# Fitting a minibinder to a CBM20 domain-containing protein

The target, a CBM20 domain-containing protein from Verrucomicrobiota: MKKTTTKITKAASSSSRPAAARPARKAPAKKPAARTTSTKINATIDVGFGNTLYIRGEGPGLSWDRGLAMDCTADDQWTITISDAATPIVFKFLLNDTTWCAGNDYTVEPGGSTTVTPIF

The starting binder, 93 residues long: NSRMASLINQALKGQRYVMKLLKKGISKEEVKKILKAFEKLFEEFLKYMEPDSVITIKYFDENGNEVEKENATSEETYEFFKEFREFLKKLLQ

This is the structural model for those sequences.
């Protein structure tokens, strides 16, 4: 009798940040991060049980040679947060760090957020 | 911690997958694959287990009713998945 559906308590802890006047109302083309930045990359895809979505790319902690496992937040939701990016992050997804998704590389600006649906 | 939550979500997906296969008749080959995947999740869980962490777990009881366990400790969560692992091993017998 071991059937379970779990609601994960999101330890959605927020770091509060003062709303120091943010000039980011416009996105300059290329700009180093001025402070600690948090860049969020999300993927919407169900890859089946037993499989894990990985990310490789150019950015803090990223590499094209070895992927990082993304965090599963729902059956079809994967996320990873990259701290301290100073330039755009270029990335692509892999299944089990072995099979590349189709298409071109993705990018996201430092401090930004993106959600994509990769195709394998 | 987001890693522990990720591993729990994946394990629960596995439990739902097993319950679906049991209705259809699960093969021993499928059980072996599922057990291997679950063992990997279990090993990763141990790396990120924090003694003071609590989580809310929802599960289905023997009558099919959804039941919630609030404030499950890391040890309770570990024991829950340990029992599921033993269930899978018995299917290979």
């Amino acid at each position: 009798m071991k059937k379970t559906t779990t609601k994960i308590t999101k330890a959605a802890s927020s770091s509060s940040r003062p709303a120091a006047a943010r000039p980011a109302r416009k996105a300059p083309a290329k700009k180093p991060a001025a402070r600690t930045t948090s860049t969020k990359i999300n993927a919407t895809i169900d890859v089946g049980f037993g499989n894990t979505l990985y990310i490789r790319g150019e950015g803090p902690g990223l590499s094209w040679d070895r992927g990082l496992a993304m965090d599963c937040t729902a059956d079809d939701q994967w996320t990873i947060t990259i701290s301290d990016a100073a330039t755009p992050i270029v990335f692509k997804f892999l299944l089990n760090d072995t099979t590349w998704c189709a298409g071109n590389d993705y990018t996201v600006e430092p401090g930004g957020s993106t959600t994509v649906t990769p195709i394998f | 911690n987001s890693r522990m939550a990720s591993l729990i979500n994946q394990a629960l997906k596995g439990q739902r997958y097993v319950m679906k296969l049991l209705k259809k008749g699960i093969s021993k080959e499928e059980v072996k694959k599922i057990l291997k995947a679950f063992e990997k999740l279990f090993e990763e869980f141990l790396k990120y287990m924090e003694p003071d962490s609590v989580i809310t777990i929802k599960y289905f009881d023997e009558n099919g009713n959804e039941v919630e366990k609030e404030n499950a400790t890391s040890e309770e969560t570990y024991e829950f998945f340990k029992e599921f692992r033993e269930f899978l091993k018995k299917l290979l017998q």

The site spans the target's D46–T52 loop, its D71–T73 strand, and nearby D75 and W78. The binder lays helix 1 across this surface, helix 2 beside target F49, and strand 1 along the target's N-terminal stretch.

All structures and binding changes here are computed, not measured. Each variant is built on and compared with the template, the best design so far.

## The ends of helix 1 and the sheet

Q: Which direction does binding move with M19F?

A: Upward, the model predicts, and this variant becomes the template. Binder M19, late in helix 1, rests against target K3, while F19 has no lasting target contact. The pose shifts and binder F38 reaches target F49, so the benefit may be indirect.

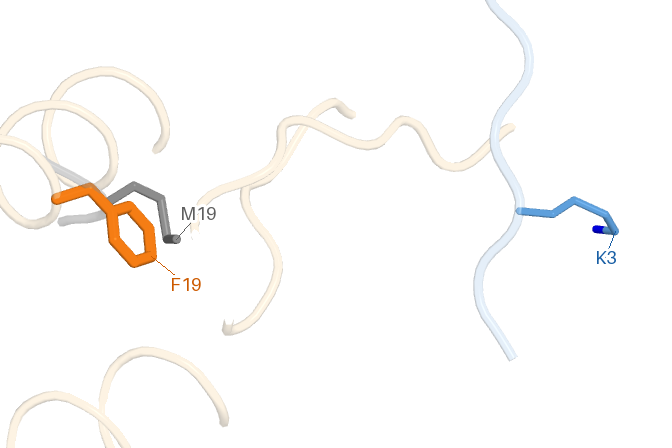
M19F near target K3, with the old side chain gray, the new one orange and target residues blue. Dashes in these pictures mark polar contacts in a single prediction; the description keeps to bonds found in a majority of the models.

Q: Does the R3Y, R16K variant enhance binding?

A: No, predicted binding is about the same, so the template stays. In helix 1, R3 hydrogen-bonds to the backbone of target A69, whereas Y3 only grazes target D71 in a shifted pose. K16 keeps the positive charge of R16 and its salt bridge to target D75.

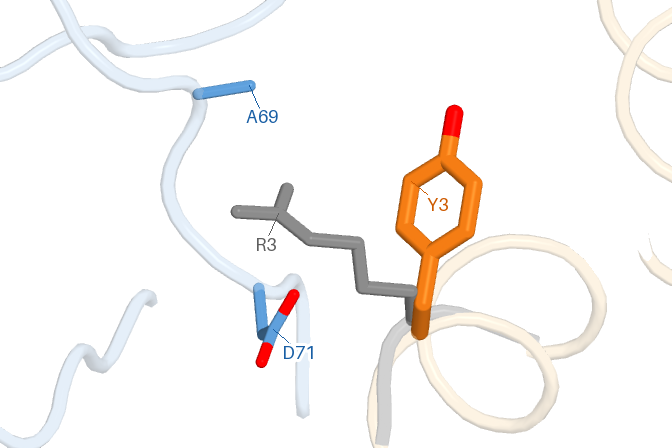
R3Y beside target A69 and D71.

Q: Should I expect R3T with D61L to leave binding intact, or change it?

A: Expect a change, much for the worse, and the pair is dropped. The model cannot place this binder reliably. Losing the R3 hydrogen bond is a poor explanation, since the tyrosine variant manages without it. Binder D61, in strand 1, has no stable target contact, so the cause is unclear.

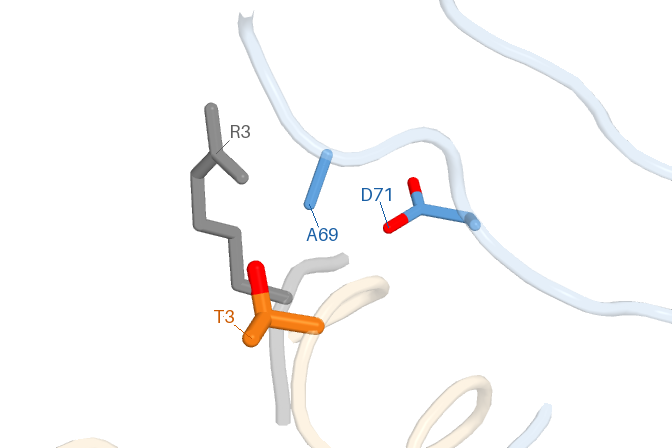
R3T beside target A69 and D71.

## Around target T52 and W78

Q: What consequence does Q10A with Y17E have for binding?

A: Predicted binding becomes much weaker, with no dependable pose, and the template stands. In helix 1, Q10 hydrogen-bonds to target T52 and lies against C72 and W78, while Y17 leans on target F49. Alanine cannot make that hydrogen bond, and glutamate puts a charge beside a hydrophobic ring. Either could be responsible.

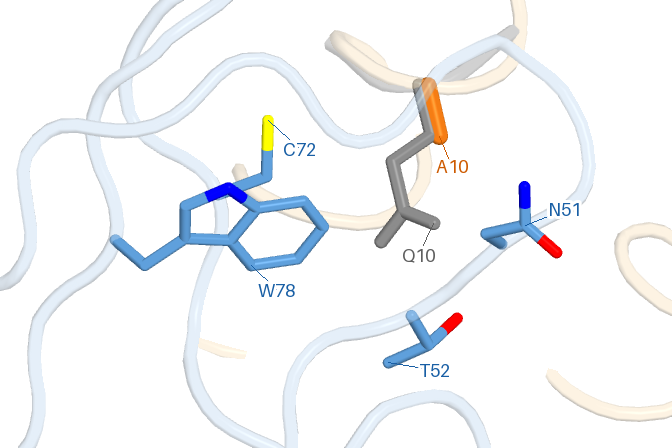
Q10A on the template's pose, with target N51, T52, C72 and W78.

Q: Which way does binding move with Q10G and A37F?

A: Sharply downward in the prediction, so neither is kept. No convincing complex emerges. Glycine removes the Q10 side chain and tends to loosen helices. In helix 2, A37 touches target F49, and phenylalanine may be too bulky there.

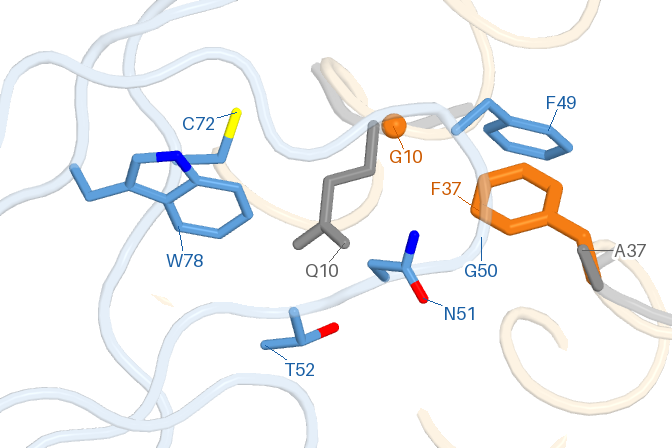
Q10G and A37F on the template's pose, with target F49, T52, C72 and W78.

Q: Does the Q10R, V67W variant enhance binding?

A: No, it greatly reduces predicted binding and is set aside, its pose uncertain. Arginine can donate hydrogen bonds but is longer than glutamine and charged. Binder V67, in strand 2, holds no target contact. Q10 is the common thread in these variants, suggesting that a neutral amide suits this spot, though it never changes alone.

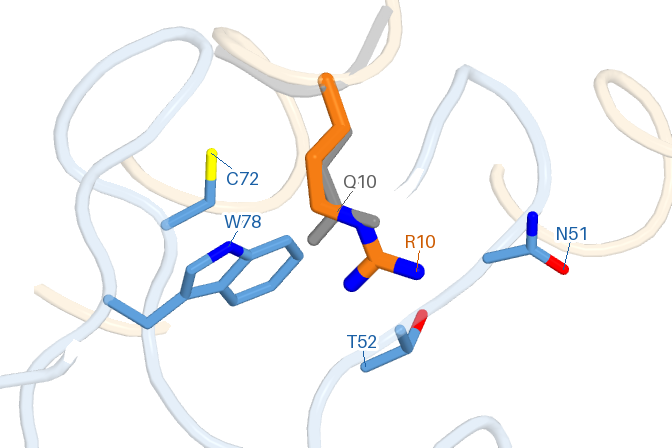
Q10R on the template's pose, with target N51, T52, C72 and W78.

## The middle of helix 1

Q: Should I expect G14N to leave binding intact?

A: Expect it to change, greatly for the worse, so glycine stays. Binder G14 just brushes target F49, and with asparagine the model finds no reliable placement. The helix probably passes too close to the target loop to fit this side chain.

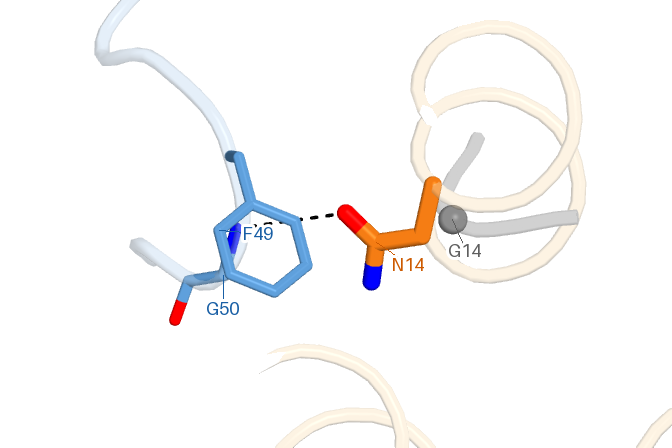
G14N beside target F49 and G50.

Q: What does R3W with K13S do to binding?

A: Modelled binding becomes far weaker, the pose is unresolved, and the template is unchanged. Binder K13 forms a salt bridge with target D46, lies against G48 and D75, and hydrogen-bonds to the D75 backbone. Serine lacks its reach and charge. That is a plausible cause, although W3 also replaces the arginine that bonds to target A69.

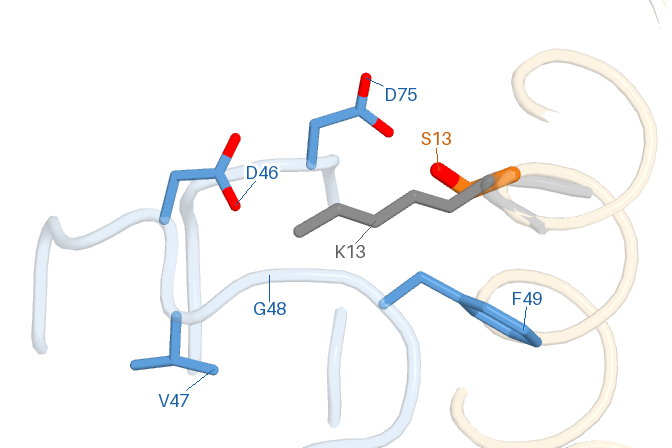
K13S on the template's pose, with target D46, G48, F49 and D75.

Q: Which direction does binding move with N9D and E68R?

A: Steeply downward, by prediction, and both are discarded. The model settles on no clear pose. Binder N9 nestles against target C72 and hydrogen-bonds to its backbone. Aspartate has a similar shape but loses the amide donor and brings negative charge to an acidic site. A binder E68 role cannot be excluded, though that strand 2 residue has no regular target contact.

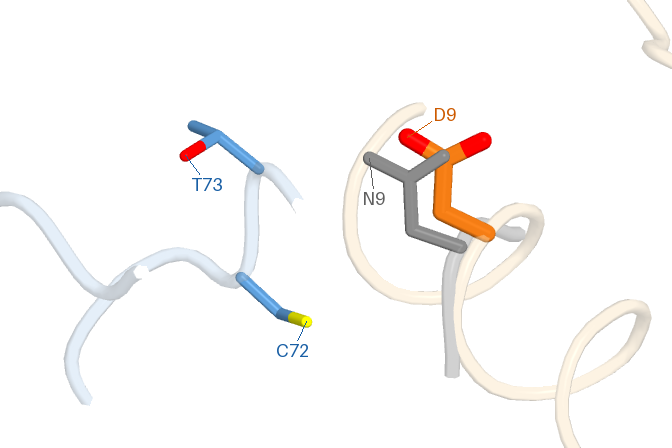
N9D on the template's pose, with target C72 and T73.

## Off the contact face

Q: Does the V54S, R85E variant enhance binding?

A: Yes, it enhances predicted binding and becomes the template. Binder positions 54, in strand 1, and 85, in helix 3, make no sustained target contact before or after. One becomes polar and the other reverses charge, but the contacts do not explain the gain.

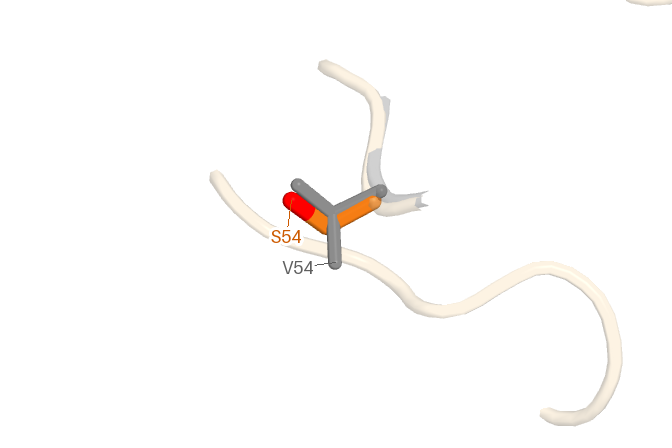
V54S, with no target residue close enough to draw.

Q: Should I expect A11L with Y59K to leave binding intact, or change it?

A: Expect a change for the better, and both carry forward. Neither binder position, in helix 1 and strand 1 respectively, holds the target before or after. Elsewhere, binder I34 meets target F49 and binder K13 loses touch with target G48. The larger leucine may adjust helix packing, but the pair cannot be separated.

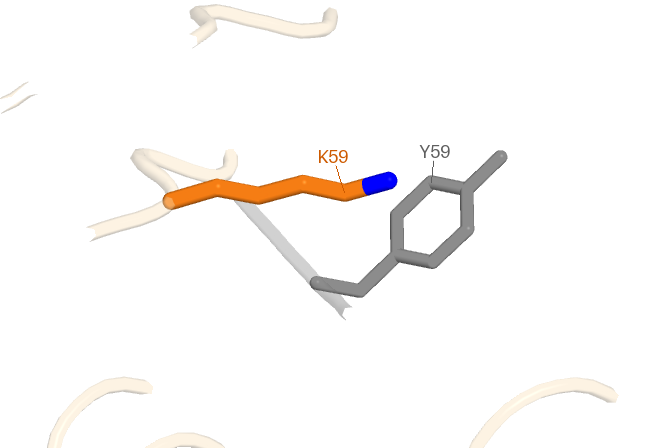
Y59K, with the old binder laid onto the new pose and no target residue close enough to draw.

## The target's D71 strand and F49 loop

Q: What consequence does S2H with G14A have for binding?

A: Predicted binding becomes much weaker, without a trustworthy pose, so the template stays. S2, at the start of helix 1, hydrogen-bonds to target D71, and bulkier histidine may not reproduce that geometry. As with G14N, position 14 gains a side chain beside target F49, so even a methyl group might crowd it.

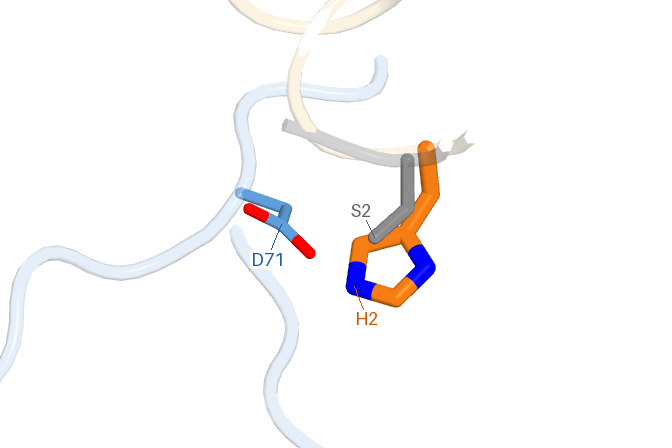
S2H on the template's pose, beside target D71.

Q: Which way does binding move with S6Q and A37S?

A: Far downward in the model, and neither is retained. The binder's placement becomes doubtful. In helix 1, S6 fits against target D71 and C72 and hydrogen-bonds to the C72 backbone, an arrangement glutamine may be too long for. Serine at binder position 37 also changes a contact with target F49.

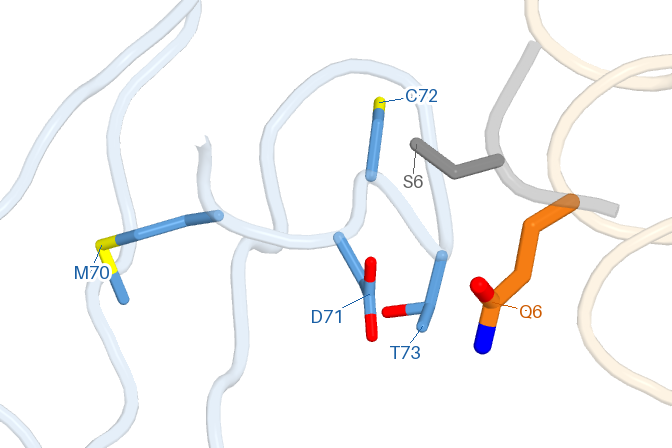
S6Q beside target M70, D71, C72 and T73.

Q: Does the F38Q, L41F variant enhance binding?

A: No, predicted binding falls a long way, no firm pose remains, and the pair is dropped. F38 and L41 in helix 2 both press on target F49. Glutamine makes that hydrophobic cradle more polar, while phenylalanine may overfill it.

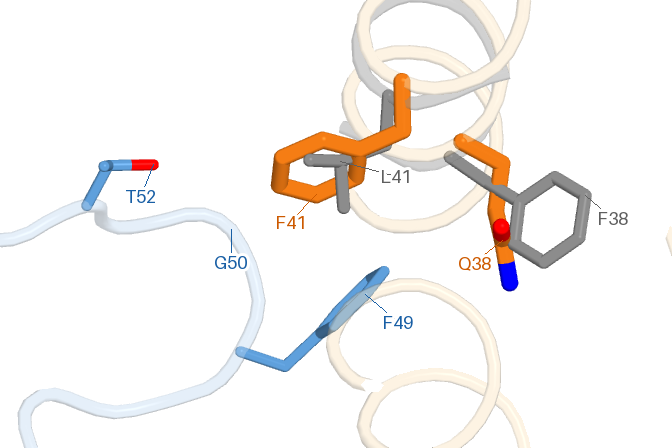
F38Q and L41F on the template's pose, with target F49, G50 and T52.

Q: Should I expect A37D with K40R to leave binding intact?

A: Expect it to change for the better, making this the template. The pose shifts, and D37 in helix 2 touches target G50 as well as F49, which A37 already reached. Binder K40 has no steady target contact, but R40 hydrogen-bonds to the target G50 backbone. Arginine's guanidinium suits backbone carbonyls, though either substitution could drive the gain.

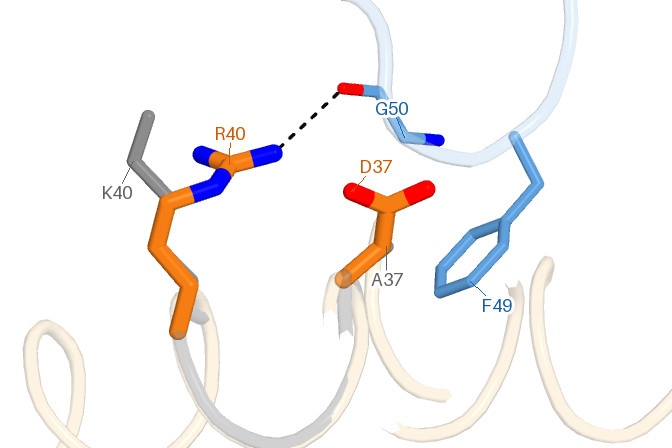
A37D and K40R near target F49 and G50, with the old binder laid onto the new pose.

Q: What does F19M with F38L do to binding?

A: Predicted binding becomes weaker, so both phenylalanines stay. The pose shifts, and the restored binder M19, like F19, has no lasting target contact. Binder L38 still meets target F49, perhaps less snugly than an aromatic ring. Undoing the earlier M19F gain could also account for the loss.

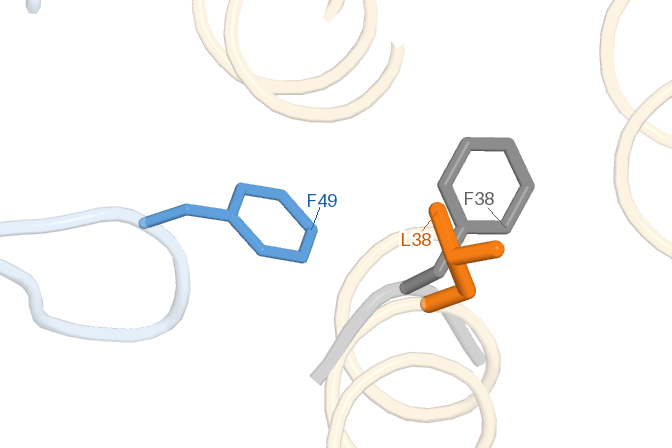
F38L near target F49, with the old binder laid onto the new pose.

Q: Which direction does binding move with K13D and Y17F?

A: Strongly downward, the model predicts, and the template stands. Binder D13 keeps the contact and backbone hydrogen bond with target D75, but loses the D46 salt bridge and the G48 contact that K13 has regained in this template. An acid between target aspartates probably meets repulsion. Binder F17 also only skims target F49, where Y17 sits against it.

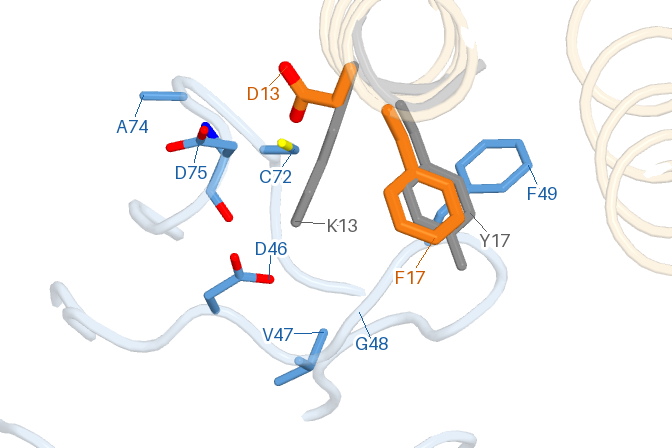
K13D and Y17F with target D46, G48, F49 and D75.

## What this target wants

The best design carries A11L, M19F, A37D, K40R, V54S, Y59K and R85E. Its predicted binding is far better than the start's, and its modelled interface is confident.

The final sequence: NSRMASLINQLLKGQRYVFKLLKKGISKEEVKKILKDFERLFEEFLKYMEPDSSITIKKFDENGNEVEKENATSEETYEFFKEFEEFLKKLLQ

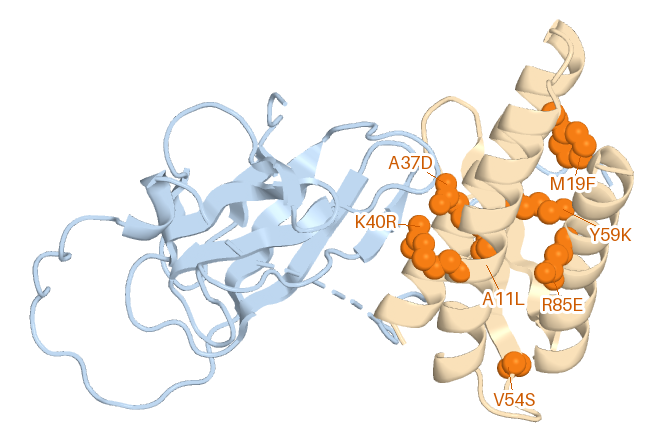
The final complex, target pale blue and binder pale orange, with side chains that differ from the start as orange spheres.

The predictions favor a close-fitting, polar helix 1. Small serines at binder positions 2 and 6 meet target D71 and C72, neutral amides at 9 and 10 bond to C72 and T52, and positive charges at 13 and 16 pair with D46 and D75. Binder I8, L12, I57 and F60 supply hydrophobic packing along the target's N-terminal stretch.

Around target F49, the predictions favor binder Y17, F38 and L41, with glycine leaving room at 14 and the D37/R40 pair reaching target G50. F19 appears to help indirectly.

The models argue against a side chain at binder position 14, extra bulk at 6 or 41, replacing Q10, and acids at 9 or 13. Apart from G14N, those warnings come from paired substitutions, so each remains an inference.